# Antibody variants against a bacterial DUF4926 protein

The antibody Fv studied here covers a patch of strands and neighbouring loops on a bacterial DUF4926 domain-containing protein. The surface mixes hydrophobic side chains with polar and charged ones.

Target sequence: MNHPIQLLDVVALTEDRPEDKLERGQVGTVVEQLAPGVFEVEFSDNGGLTYAMLALRADQLLVLRYRPATAS

Starting Fv: VH: QVQLVQSGAEVKKPGSSVKVSCKASGGDSKLKPAHWVRQAPGQGLEWMGIIVEPNVFLYYNQRFKGRVTITADESTSTAYMELSSLRSEDTAVYYCARMVFDLATGEYQSVWGQGTLVTVSS VL: DIVMTQTPLSLSVTPGQPASISCRSSQSVLDENGKNKLHWYLQKPGQSPQLLIYEASKRASGVPDRFSGSGSGTDFTLKISRVEAEDVGVYYCMQDLEYPLTFGQGTKLEIK

All structures and binding effects described here are computed predictions, and none has been measured. Antibody residues are marked VH or VL, and unmarked residues belong to the target. Numbering is sequential along each chain and follows no antibody scheme.

## 1. VH L103A

Q: VH Leu103 in CDR-H3 lies against Leu8 and Val31, sharing a backbone hydrogen bond with Val31. Should L103A be avoided?

A: No, it boosts predicted binding, and this mutant becomes the current lead. Alanine keeps those contacts, and VH Lys32 now touches Leu34. A methyl group may fit more easily beside the paired backbones.

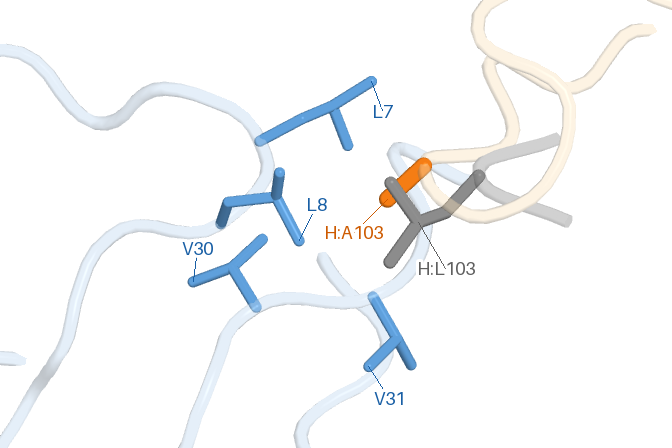
VH L103A near Leu8 and Val31, with the old side chain gray, the new one orange and target residues blue. Only one of the repeated predictions is pictured each time, with dashes for its possible hydrogen bonds; only those that persist from model to model count as bonds in the text.

## 2. VH K30V and P33E

Q: In CDR-H1, VH Lys30 grazes Glu32, Glu40 and Met53, while VH Pro33 rests on Leu34. Is binding preserved with K30V and P33E?

A: No, predicted binding is reduced. The valine makes no lasting contact, and the glutamate still meets Leu34. Together the changes add negative charge near an acidic patch, a plausible penalty.

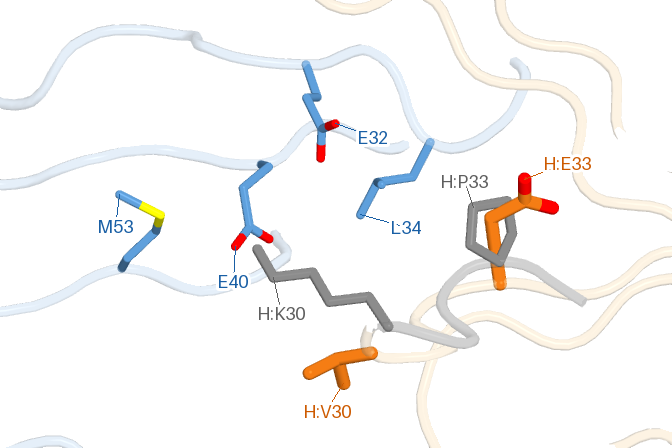
VH K30V and P33E with Glu32, Leu34, Glu40 and Met53.

## 3. VH A103T and VL Y99F

Q: VH Ala103 touches Leu8 and Val31, while VL Tyr99 in CDR-L3 rests on Pro36 and hydrogen-bonds to its backbone. Tighter or looser binding after A103T and Y99F?

A: Looser, in the model. Threonine contacts Leu7 and Val31, but the backbone-to-backbone bonds with Val31 and Gln33 disappear. Phenylalanine keeps Pro36 without the hydrogen bond. Disturbed backbone pairing is a possible cause.

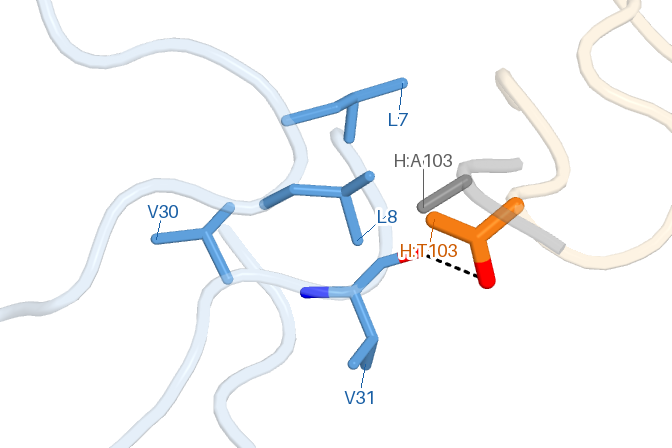
VH A103T with Leu7, Leu8, Val30 and Val31.

## 4. VH F101S and VL Y99F

Q: VH Phe101 in CDR-H3 holds Gln33 backbone to backbone, and VL Tyr99 bonds to Pro36. Should F101S with Y99F be avoided?

A: No, computed binding improves, and both changes join the current lead. Serine keeps the Gln33 bond, suggesting that the ring is dispensable there. VL Phe99 stays on Pro36 without its hydrogen bond. The contacts do not explain the gain.

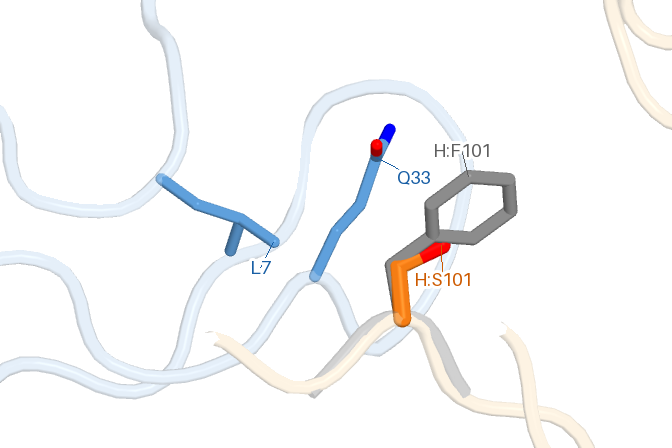
VH F101S with Leu7 and Gln33.

## 5. VL E98Y and F99E

Q: In CDR-L3, VL Glu98 brushes Pro36 and VL Phe99 sits against it. Is binding preserved with E98Y and F99E?

A: Yes, predicted binding is essentially preserved, and the current lead stays. Both positions meet Pro36 as before. Since the pair roughly swaps an acid and a ring, the loop's overall chemistry may change little.

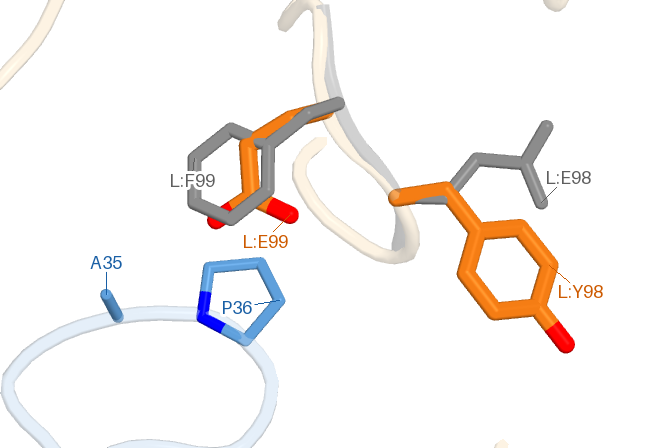
VL E98Y and F99E with Ala35 and Pro36.

## 6. VH P33L

Q: VH Pro33 lies against Leu34. Tighter or looser binding after P33L?

A: Looser, by prediction. Leucine still reaches Leu34, but VH Lys32 leaves that residue and forms a salt bridge with Glu32, while VH Arg98 loses its own bridge there. Proline's compact, rigid ring probably helps position these charged side chains.

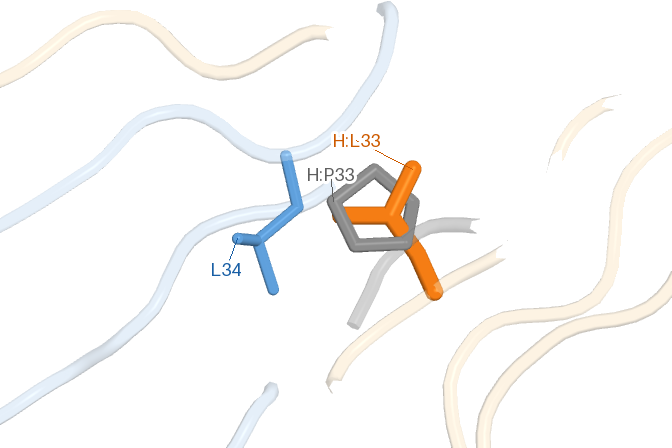
VH P33L with Leu34.

## 7. VH D28T and F57I

Q: VH Asp28 in CDR-H1 has no stable target contact, and VH Phe57 in CDR-H2 touches Val38. Should D28T with F57I be avoided?

A: No, the pair strengthens modelled binding and enters the current lead. Isoleucine reaches Val38, Ala55, Leu56 and Arg57, while threonine stays off the target. VH Glu53 replaces VH Val56 against Ala55. The branched isoleucine may fit these strands better, although removing an acid could also help.

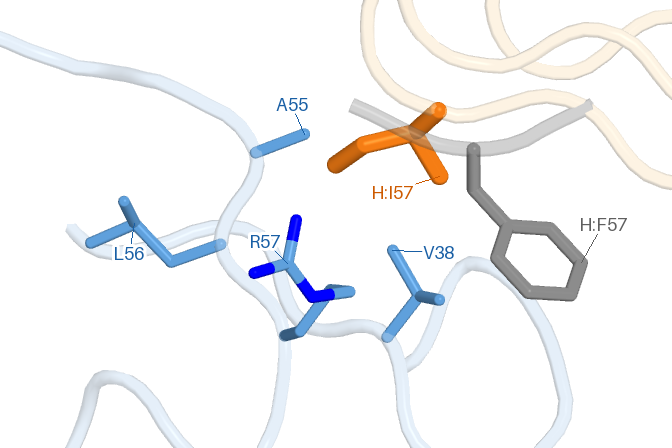
VH F57I with Val38, Ala55, Leu56 and Arg57.

## 8. VH A103T

Q: VH Ala103 now nestles among Leu7, Leu8 and Val31. Is binding preserved with A103T alone?

A: No, it is predicted to fall. Threonine keeps the backbone pairing, adds a hydrogen bond to Val31, and trades Leu7 for Val30 and Glu32. Since alanine also outranks leucine, this site seems to prefer a small side chain.

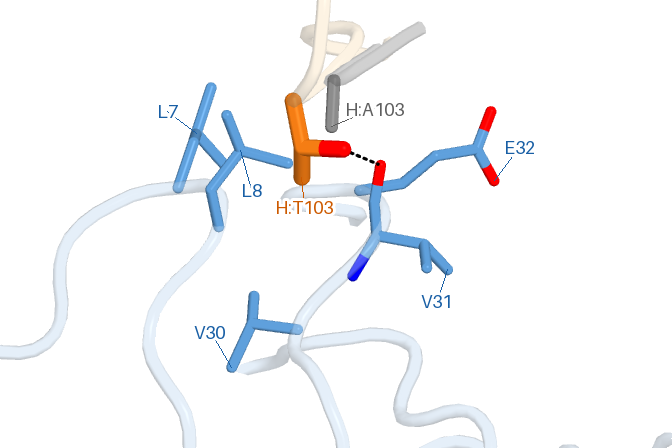
VH A103T with Leu7, Leu8, Val30, Val31 and Glu32.

## 9. VH E53D and R98Q

Q: VH Glu53 in CDR-H2 touches Ala55, and VH Arg98 in CDR-H3 forms a salt bridge with Glu32. Tighter or looser binding after E53D and R98Q?

A: Looser, as computed. Neither replacement holds the target steadily, and VH Ile57 slips off Ala55. Aspartate is probably too short, and neutral glutamine cannot form a salt bridge. Either loss could matter.

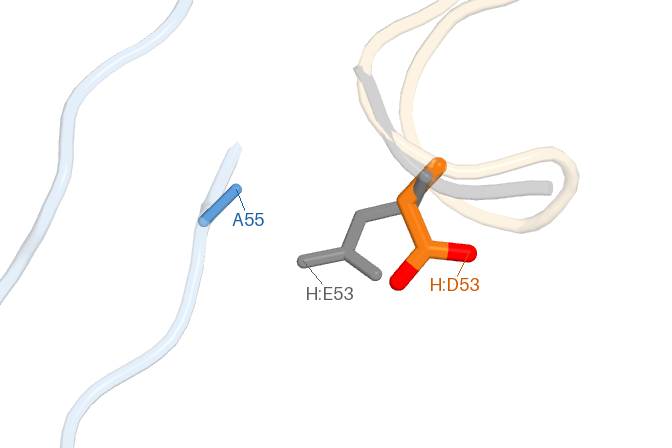
VH E53D with Ala55.

## 10. VL E32S

Q: VL Glu32 in CDR-L1 leans on Pro4. Should E32S be avoided?

A: Not necessarily; it is predicted to be neutral and is not carried forward. Serine also touches Pro4, so this contact appears to need neither length nor charge.

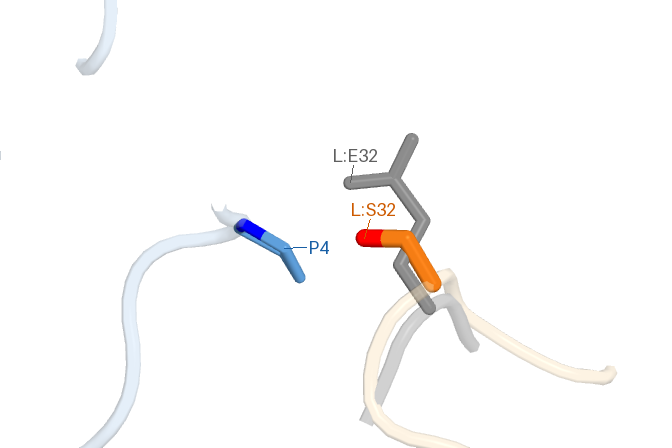
VL E32S with Pro4.

## 11. VH D102E and VL L101I

Q: VH Asp102 in CDR-H3 sits near the like-charged target Glu32, and VL Leu101 in CDR-L3 contacts Pro36. Is binding preserved with D102E and L101I?

A: Yes, modelled binding is about the same, so the current lead stands. Glutamate now touches Glu32, still acid against acid, while isoleucine loses Pro36. These effects may be small or may cancel.

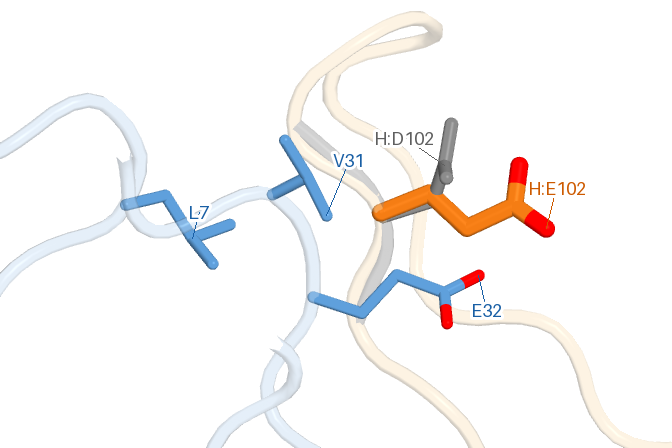
VH D102E with Leu7, Val31 and Glu32.

## 12. VH D102S

Q: VH Asp102 places a negative charge beside target Glu32. Tighter or looser binding after D102S?

A: Neither, really, in the prediction, and aspartate stays. Serine only skims Leu7, Val31 and Glu32. Removing the charge brings no clear benefit, suggesting that the apparent repulsion costs little.

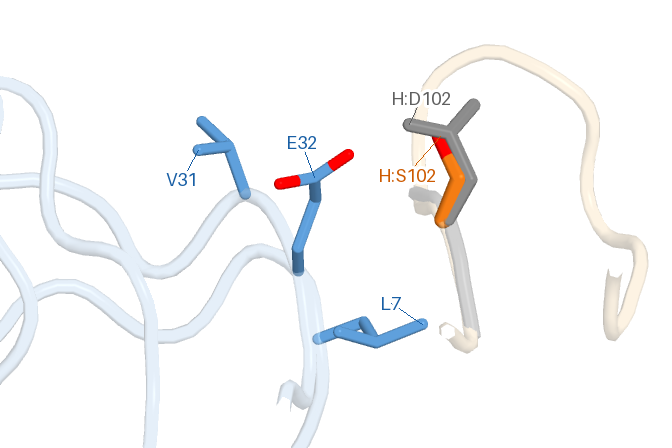
VH D102S with Leu7, Val31 and Glu32.

## 13. VH K32A and R98K

Q: VH Lys32 in CDR-H1 lies on Leu34 and forms a salt bridge with Glu40, as VH Arg98 does with Glu32. Should K32A with R98K be avoided?

A: Yes, predicted binding drops sharply. Neither new residue keeps a steady contact, so both bridges vanish. VH Lys98 retains the charge but may lack arginine's reach and geometry. The loss cannot be assigned to either change alone.

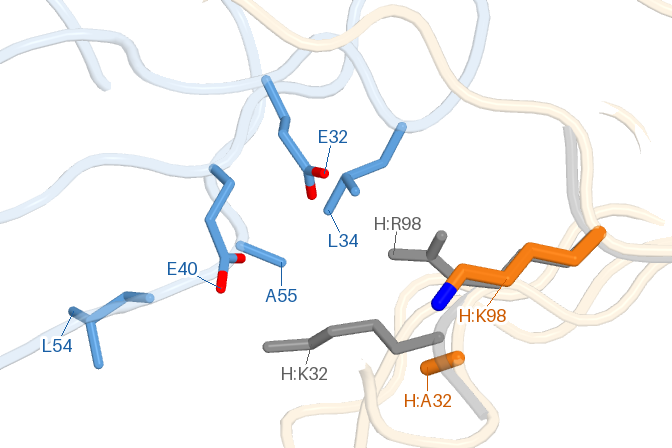
VH K32A and R98K with Glu32, Leu34 and Glu40.

## 14. VH D102F and VL D96V

Q: VH Asp102 neighbours target Glu32, and VL Asp96 in CDR-L3 lightly touches Pro36. Is binding preserved with D102F and D96V?

A: No, computed binding is greatly reduced. Both replacements make only glancing contact, while VH Glu53 loses Ala55 and VL Phe99 loses Ala35. The hydrophobic side chains might distort the loops, but the contacts hardly explain so large a drop.

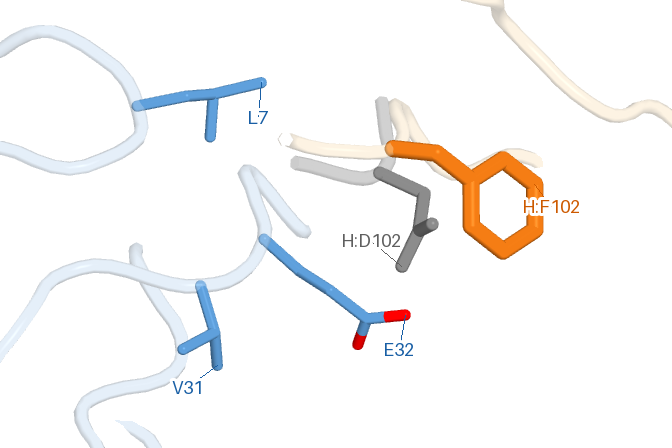
VH D102F with Leu7, Val31 and Glu32.

## 15. VL K37S

Q: VL Lys37 in CDR-L1 hydrogen-bonds to Gln33. Tighter or looser binding after K37S?

A: Neither, according to the model, and lysine stays. Serine loses the contact, so this bond probably adds little over bonding to water.

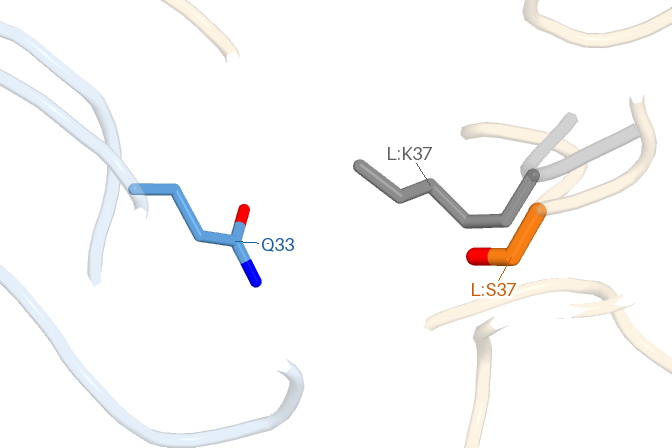
VL K37S with Gln33.

## 16. VH P33A and E53R

Q: VH Pro33 rests on Leu34, and VH Glu53 on Ala55. Should P33A with E53R be avoided?

A: Yes, binding is expected to drop. Each replacement only grazes the old partner, although VH Lys32 now presses against Glu40. Weaker packing is a likely cause, and the added positive charge does not make up for it.

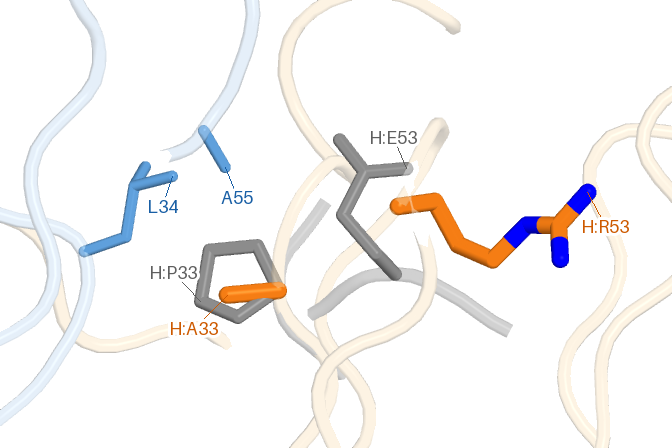
VH P33A and E53R with Leu34 and Ala55.

## The final design

The best design is mutant 7, carrying VH D28T, F57I, F101S and L103A with VL Y99F. Its predicted binding is far better than that of the starting Fv, with moderate confidence in the modelled interface.

Final Fv: VH: QVQLVQSGAEVKKPGSSVKVSCKASGGTSKLKPAHWVRQAPGQGLEWMGIIVEPNVILYYNQRFKGRVTITADESTSTAYMELSSLRSEDTAVYYCARMVSDAATGEYQSVWGQGTLVTVSS VL: DIVMTQTPLSLSVTPGQPASISCRSSQSVLDENGKNKLHWYLQKPGQSPQLLIYEASKRASGVPDRFSGSGSGTDFTLKISRVEAEDVGVYYCMQDLEFPLTFGQGTKLEIK

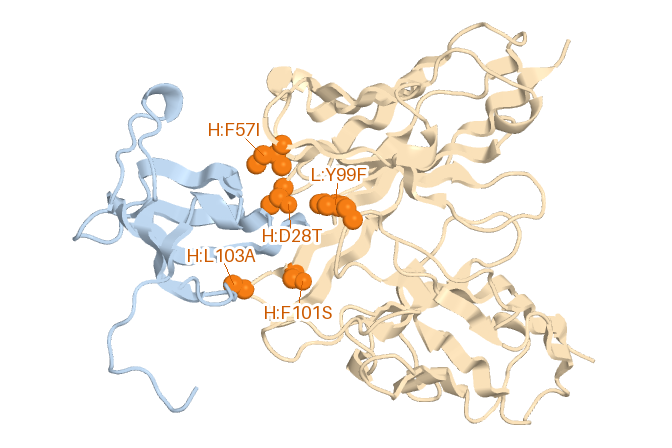
The final complex, with the target pale blue, the antibody pale orange and side chains that differ from the start as orange spheres.

## What this target wants from a binder

The predictions favor lysine at VH 32 and arginine at VH 98, forming salt bridges with Glu40 and Glu32, along with proline at VH 33 against Leu34. They also favor CDR-H3 backbone pairing with Val31 and Gln33, with a small alanine at VH 103.

Isoleucine at VH 57, serine at VH 101, glutamate at VH 53 and phenylalanine at VL 99 belong to the preferred interface, though the evidence for each comes from paired changes. Serine is tolerated at VH 102, VL 32 and VL 37.

The predictions argue against leucine or threonine at VH 103, replacing VH Pro33, giving up the salt bridges, and making VH 102 and VL 96 hydrophobic together.